Engineer: The surface this nanobody covers is a mostly helical face of a DUF4168 domain-containing protein from Cytophagales.

The target sequence: MKKIFTTILLFITLFCAQAADGSLEALKAKATEETRVLVQKLGLNEIEYIKIKSFVYNKLVAIKEANEMYANEPEMRTKKLQAIEEEFNKNLVATLTPKQQQNYLALSNK

The starting nanobody: QVQLVESGGGLVQPGRSLRLSCAASGYIFSFAIMAWYRQAPGKQRELVASISSFGRALYADSVKGRFTISRDNGKNTVYLQMNSLKPEDTAVYYCNVEDEDYWGQGTQVTVSS

The predicted pose of the binder on its target:
Amino acid sequence: MKKIFTTILLFITLFCAQAADGSLEALKAKATEETRVLVQKLGLNEIEYIKIKSFVYNKLVAIKEANEMYANEPEMRTKKLQAIEEEFNKNLVATLTPKQQQNYLALSNK
Amino acid sequence: QVQLVESGGGLVQPGRSLRLSCAASGYIFSFAIMAWYRQAPGKQRELVASISSFGRALYADSVKGRFTISRDNGKNTVYLQMNSLKPEDTAVYYCNVEDEDYWGQGTQVTVSS
């Protein structure tokens, strides 16, 4: 569980940091893009898509805020980013069916 | 079905405030991202602010510090508090859910001396 969260944290955090230039439109577009990847990999239905897109958006905004607030405090920034990813993964898993959870774990091992 | 009704627009002097409301109907308002857009005459519609289902908000640079988006999931309503209004804020303001192609009629905001 922790190793899976760490792997996902690294990919999502790196990708979000590179794409997050502060633009509102860019973050909304990024949330849509990341959620569409999850739809393809996990087979999300419409309700799951809507909930998860809001989780992704919330995470991306939180990452942007953490990068700004802790710009000169890299240890605190790393801790905050990890907490943001852990909260996202908790909310995501709680929304997924058992089959989708298995598929999600398989993505982390590939 | 999502139905969106904006209200609260009007004619105001520069430096004044307005509060816009968007009453939404639909099956999952409390789970959706909500947003405000605006369209000035002869310009493309632009995203002004958005707010996650958890209440976390982000703003366009042109309104940051002056506008505040908020939501009340119990009333299925999203708000835009607009302070320190400028003539360049003159536009029709629309609320939107989930980046769907459904839009309300909008509410006119005019900032003029």

Analyst: The structures are computed, so every effect on binding is a prediction rather than a measurement. Numbering runs sequentially along each chain, with no antibody scheme. Each mutant is compared with the template, the best design so far.

Engineer: Binder L58, in CDR2, rests against target L24, L27 and K64. Is L58F predicted to be harmful or helpful?

Analyst: Very harmful, apparently. The mutant has no reliable bound arrangement, so its contacts are unknown. The rigid ring may fit poorly where leucine nestles among the target's side chains.

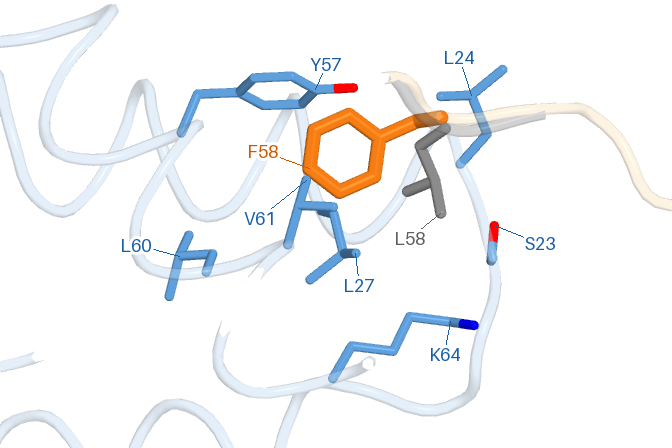
L58F laid onto the template's pose, with the old side chain gray, the new one orange, and target residues including L24, L27 and K64 blue. The close-ups each come from a single predicted structure, whose polar contacts are dashed; the description keeps to bonds found in a majority of the models.

Engineer: Binder F54, also in CDR2, lies against target F55 and N58. Is F54G a stronger predicted binder than the template?

Analyst: No, about equivalent, so F54 stays. Glycine makes no consistent target contact, which suggests the ring brings little net benefit.

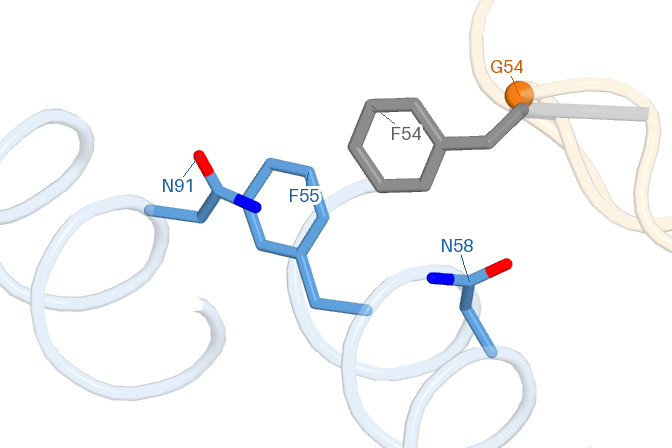
F54G beside target F55, N58 and N91.

Engineer: S53 in CDR2 hydrogen-bonds to target S54, including through backbone. Is S53F expected to bind more tightly than the template?

Analyst: No, far less tightly, and its placement is uncertain. Phenylalanine removes the hydroxyl and probably crowds a close polar contact.

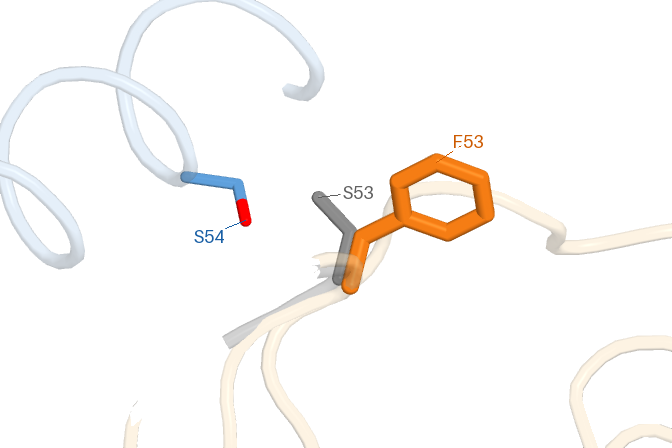
S53F laid onto the template's pose beside target S54.

Engineer: Binder I28 in CDR1 and E98 in CDR3 both touch target I50, and E98 has a backbone hydrogen bond with target K53. Tell me plainly whether I28V/E98D helps or harms predicted binding.

Analyst: It helps, and both edits enter the template. V28 still touches target I50. D98 lies against target K53 and forms a salt bridge with it, while binder D99 loses its own bridge to that lysine. The shorter acid may place its charge better, but neither edit can be credited separately.

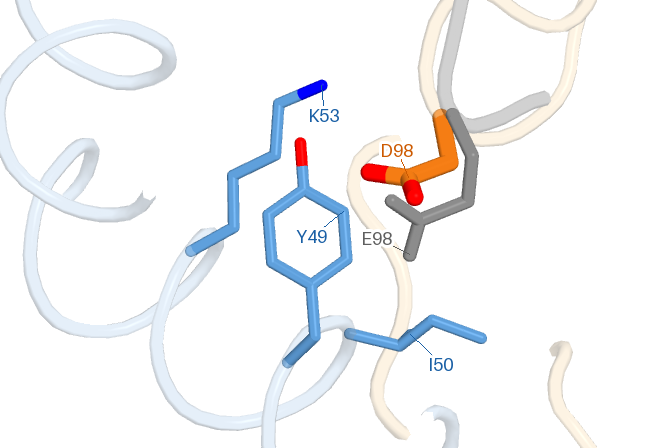
E98D with target Y49, I50 and K53.

Engineer: F31 in CDR1 leans on target K51. Would F31I be expected to bind better or worse than the template?

Analyst: Better, and it is carried forward. I31 keeps the contact with target K51 and adds target I50. A compact, branched hydrocarbon may fit more snugly against that isoleucine and the lysine's nonpolar stem.

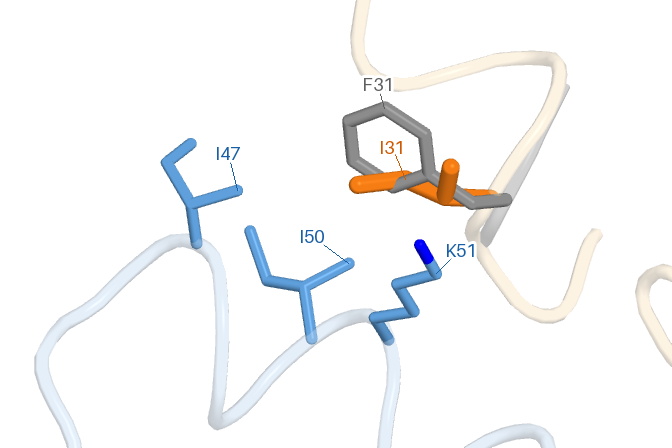
F31I with target I47, I50 and K51.

Engineer: Binder L58 now touches target L24, L27, V61 and K64. Is L58N harmful or helpful in the predictions?

Analyst: Apparently very harmful, with no dependable picture of the complex. Asparagine is near leucine in size, but its amide would probably give up water without finding good partners in this greasy patch.

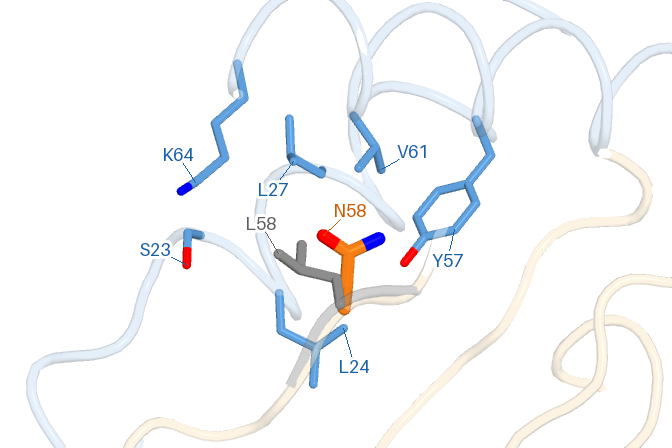
L58N laid onto the template's pose near target L24, L27, V61 and K64.

Engineer: L58G removes the side chain from that same patch. Is this mutant a stronger predicted binder than the template?

Analyst: No, weaker, though the loss is smaller than for phenylalanine or asparagine. G58 only grazes target L24 and Y57. Leaving the space empty may cost less than filling it with an unsuitable shape or polarity.

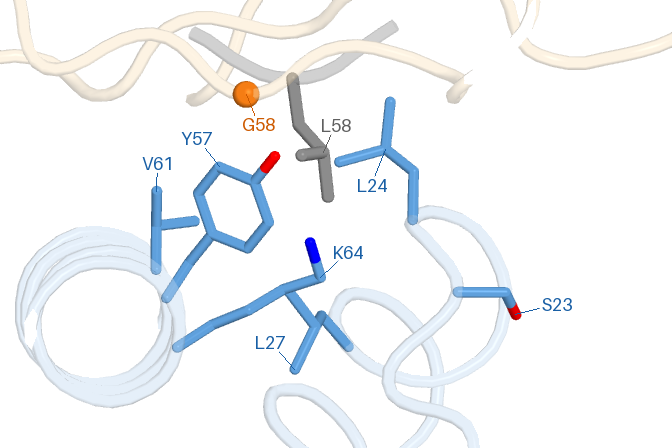
L58G with target L24, L27, Y57, V61 and K64.

Engineer: I51 in CDR2 only brushes target Y57. Does I51F bind more tightly than the template, as modelled?

Analyst: No, far less tightly, and no convincing complex emerges. The target contacts don't explain this. Perhaps the ring disturbs the nanobody's own packing beneath CDR2.

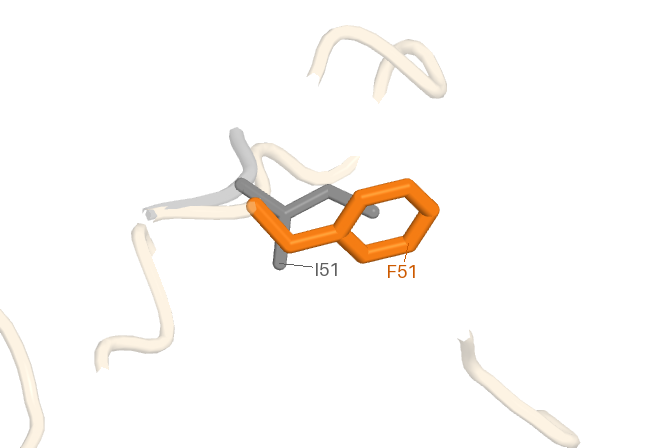
I51F, with no target residue near enough to be drawn.

Engineer: R56 in CDR2 lies along target N58, V61 and A62, hydrogen-bonds to that asparagine, and forms a salt bridge with target E65. Plainly, does R56F help or harm predicted binding?

Analyst: It harms it greatly, leaving the bound position unresolved. Phenylalanine can supply neither the charge nor the hydrogen bond, which is a likely cause.

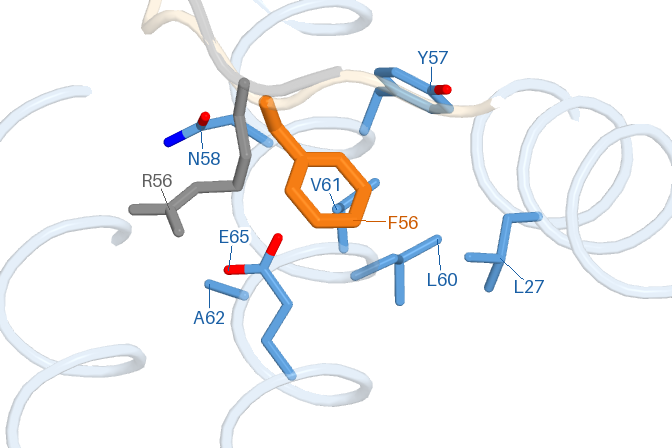
R56F laid onto the template's pose near target N58, V61, A62 and E65.

Engineer: Back to binder F54, against target F55 and N58. Would F54L be predicted to bind better or worse than the template?

Analyst: Better, so L54 joins the template. It touches the same residues, while binder R56 loses its hydrogen bond to target N58, so the contacts alone don't explain the gain. Since glycine matched phenylalanine, the ring may carry a fitting cost that cancels its packing, a cost leucine avoids.

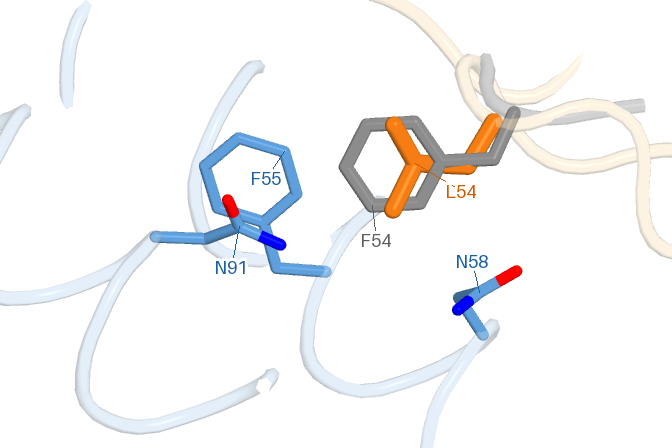
F54L beside target F55, N58 and N91.

Engineer: Binder D98 has its salt bridge with target K53. Is D98P expected to be harmful or helpful?

Analyst: Severely harmful, it appears, and the mutant cannot be placed with confidence. Proline removes the charge and constrains the backbone, so it may both break the pairing and reshape CDR3.

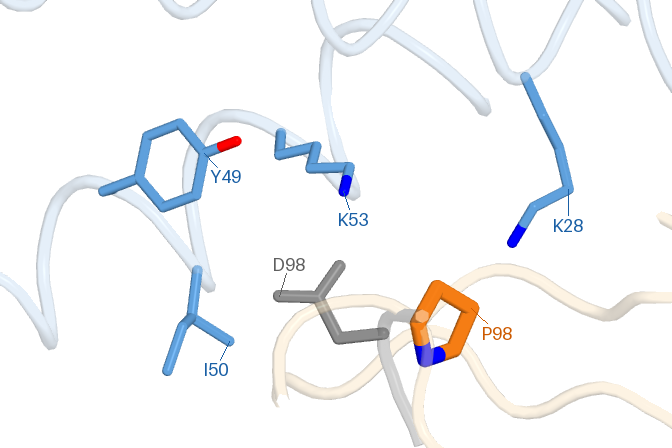
D98P laid onto the template's pose near target K28, Y49, I50 and K53.

Engineer: S52 in CDR2 sits against target N58 and hydrogen-bonds to it. Is S52F a stronger binder than the template in the predictions?

Analyst: No, much weaker, with no trustworthy contacts to read. The serine's hydrogen bond is forfeited, and there is probably too little room for a ring so near the helix.

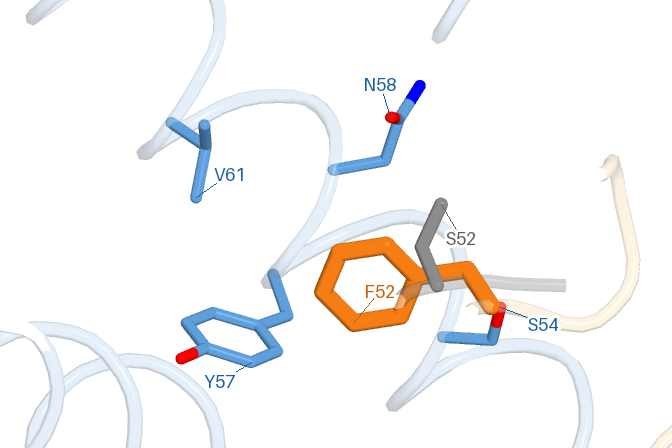
S52F with target S54, Y57, N58 and V61.

Engineer: Binder R56 now runs along target N58, V61, A62 and E65, still with its salt bridge. Is R56W predicted to bind more tightly than the template?

Analyst: No, much less tightly. W56 touches the same residues and hydrogen-bonds to target N58, and binder S52 gains contact with target Y57. The salt bridge is gone, however, and these additions seem unable to replace it.

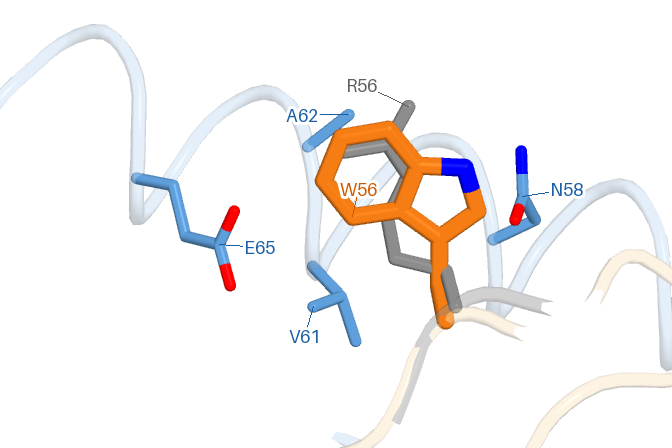
R56W with target N58, V61, A62 and E65.

Engineer: R56Q puts a flexible, neutral amide along that same stretch. Does it help or harm predicted binding?

Analyst: It harms it badly. Q56 touches target N58, V61 and A62 and hydrogen-bonds to target E65. Binder D61 also gains contact with target A20 and a backbone hydrogen bond with target D21. A neutral hydrogen bond to the glutamate looks like a poor substitute for a charge pair.

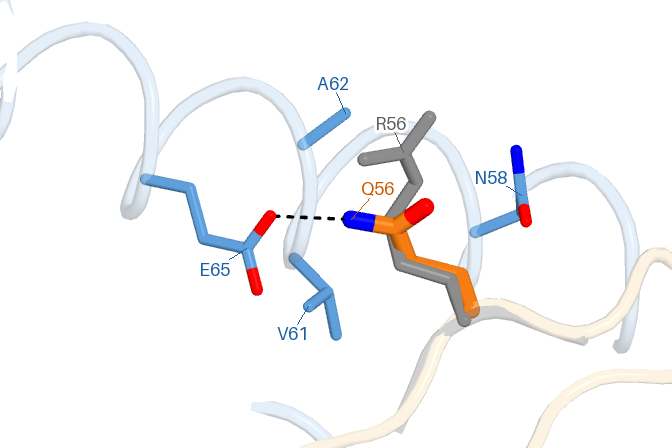
R56Q with target N58, V61, A62 and E65.

Engineer: I33 in CDR1 sits against target K53, S54 and Y57. Would I33Y bind better or worse than the template, as modelled?

Analyst: Far worse. Y33 keeps those contacts and adds a backbone hydrogen bond with target S54. Binder Y37 and R56 gain hydrogen bonds to target K28 and N58 respectively, and binder D98 reaches target I50. None of this explains the loss, though accommodating the larger ring may strain the interface.

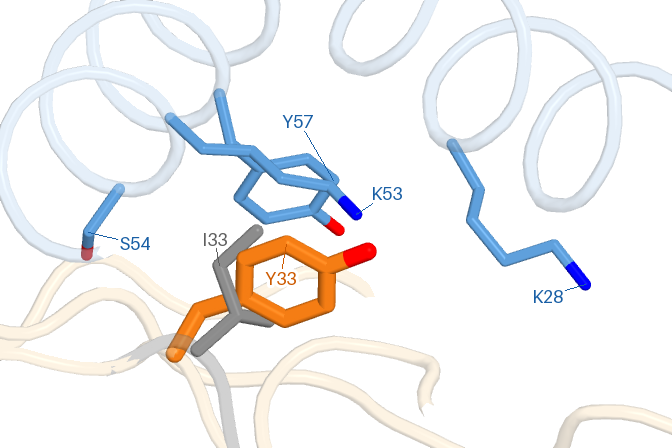
I33Y with target K28, K53, S54 and Y57.

Engineer: Binder I31 touches target I50 and K51, while S50 in CDR2 touches and hydrogen-bonds to target Y57. Is I31Q/S50W predicted to be harmful or helpful?

Analyst: Very harmful, apparently. Q31 keeps target K51 but loses target I50. W50 meets target K28 and Y57, with a backbone hydrogen bond to the latter. Binder Y37 gains a hydrogen bond to target K28, while framework L47 loses target E25 and K28. Lost nonpolar packing, crowding by tryptophan, or both could be responsible.

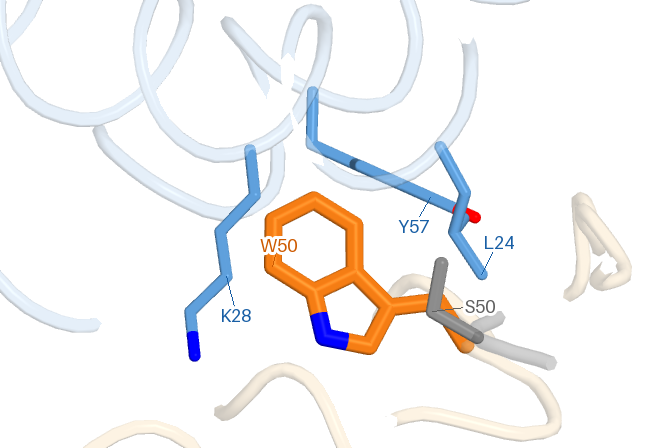
S50W with target L24, K28 and Y57.

Engineer: S50F/R56Y replaces the serine bonded to target Y57 and the arginine paired with target E65. Is it a stronger predicted binder than the template?

Analyst: No, far weaker, and how it would sit is unclear. Losing arginine's charge could be enough, judging by the other edits there, so this says little about S50F alone.

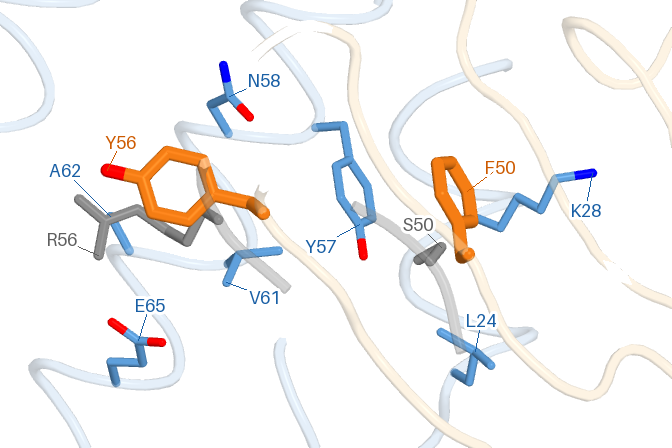
S50F/R56Y with target residues including K28, Y57, N58 and E65.

Engineer: Binder S52 and S53 hydrogen-bond to target N58 and S54 respectively. Is S52K/S53Q expected to bind more tightly than the template?

Analyst: No, far less tightly, without a well-defined complex. Both replacements can form hydrogen bonds, so polarity alone seems insufficient. Excess size would also fit the phenylalanine results at these positions, although the two edits cannot be separated here.

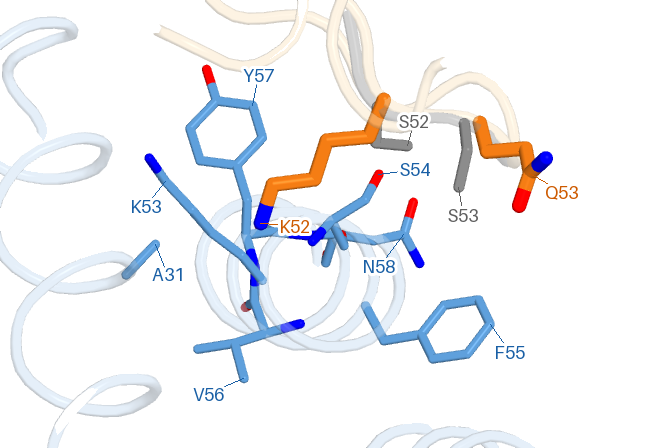
S52K/S53Q laid onto the template's pose near target S54, Y57 and N58.

Engineer: Take binder R56 again, spanning target N58, V61, A62 and E65. Tell me plainly whether R56I helps or harms predicted binding.

Analyst: It harms it greatly, and no reliable binding geometry emerges. Isoleucine is short and uncharged, so the missing bridge to target E65 is again the likely cause.

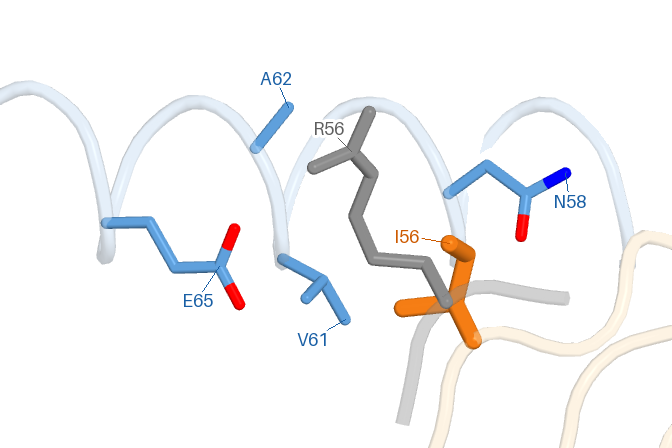
R56I with target N58, V61, A62 and E65.

Engineer: Which design comes out best overall?

Analyst: The one carrying I28V/F31I/F54L/E98D. It is predicted to bind far better than the start, with a confidently modelled interface.

Its sequence: QVQLVESGGGLVQPGRSLRLSCAASGYVFSIAIMAWYRQAPGKQRELVASISSLGRALYADSVKGRFTISRDNGKNTVYLQMNSLKPEDTAVYYCNVDDEDYWGQGTQVTVSS

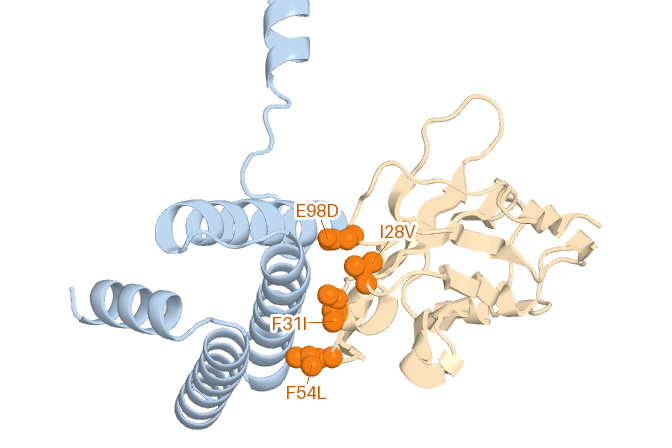
The whole final complex, with the target pale blue, the binder pale orange, and side chains that differ from the start as orange spheres.

Engineer: What does this target want from a binder?

Analyst: The predictions favor moderately sized aliphatic side chains on its nonpolar patches: binder I31 against target I50 and K51, binder L54 against target F55 and N58, and binder L58 among target L24, L27, V61 and K64. Binder I33 is preferred to tyrosine against target K53, S54 and Y57. Binder Y27, V28 and L47 add packing, though their individual worth is untested.

They also favor opposite charges facing the target's: binder R56 with target E65, and binder D98 with target K53. Between these, the small binder serines S50, S52 and S53 hydrogen-bond to target Y57, N58 and S54 respectively, with the case for S50 resting only on paired edits. Framework K64 sits near the target's own K64, a possible repulsion that remains unexplored.

Avoid neutralizing binder R56, making L58 polar or tiny, enlarging the serines, or putting proline at binder position 98. Be wary of new aromatic rings, even at the barely contacting binder I51: every mutant that introduces one is predicted to bind far worse, including those that gain contacts.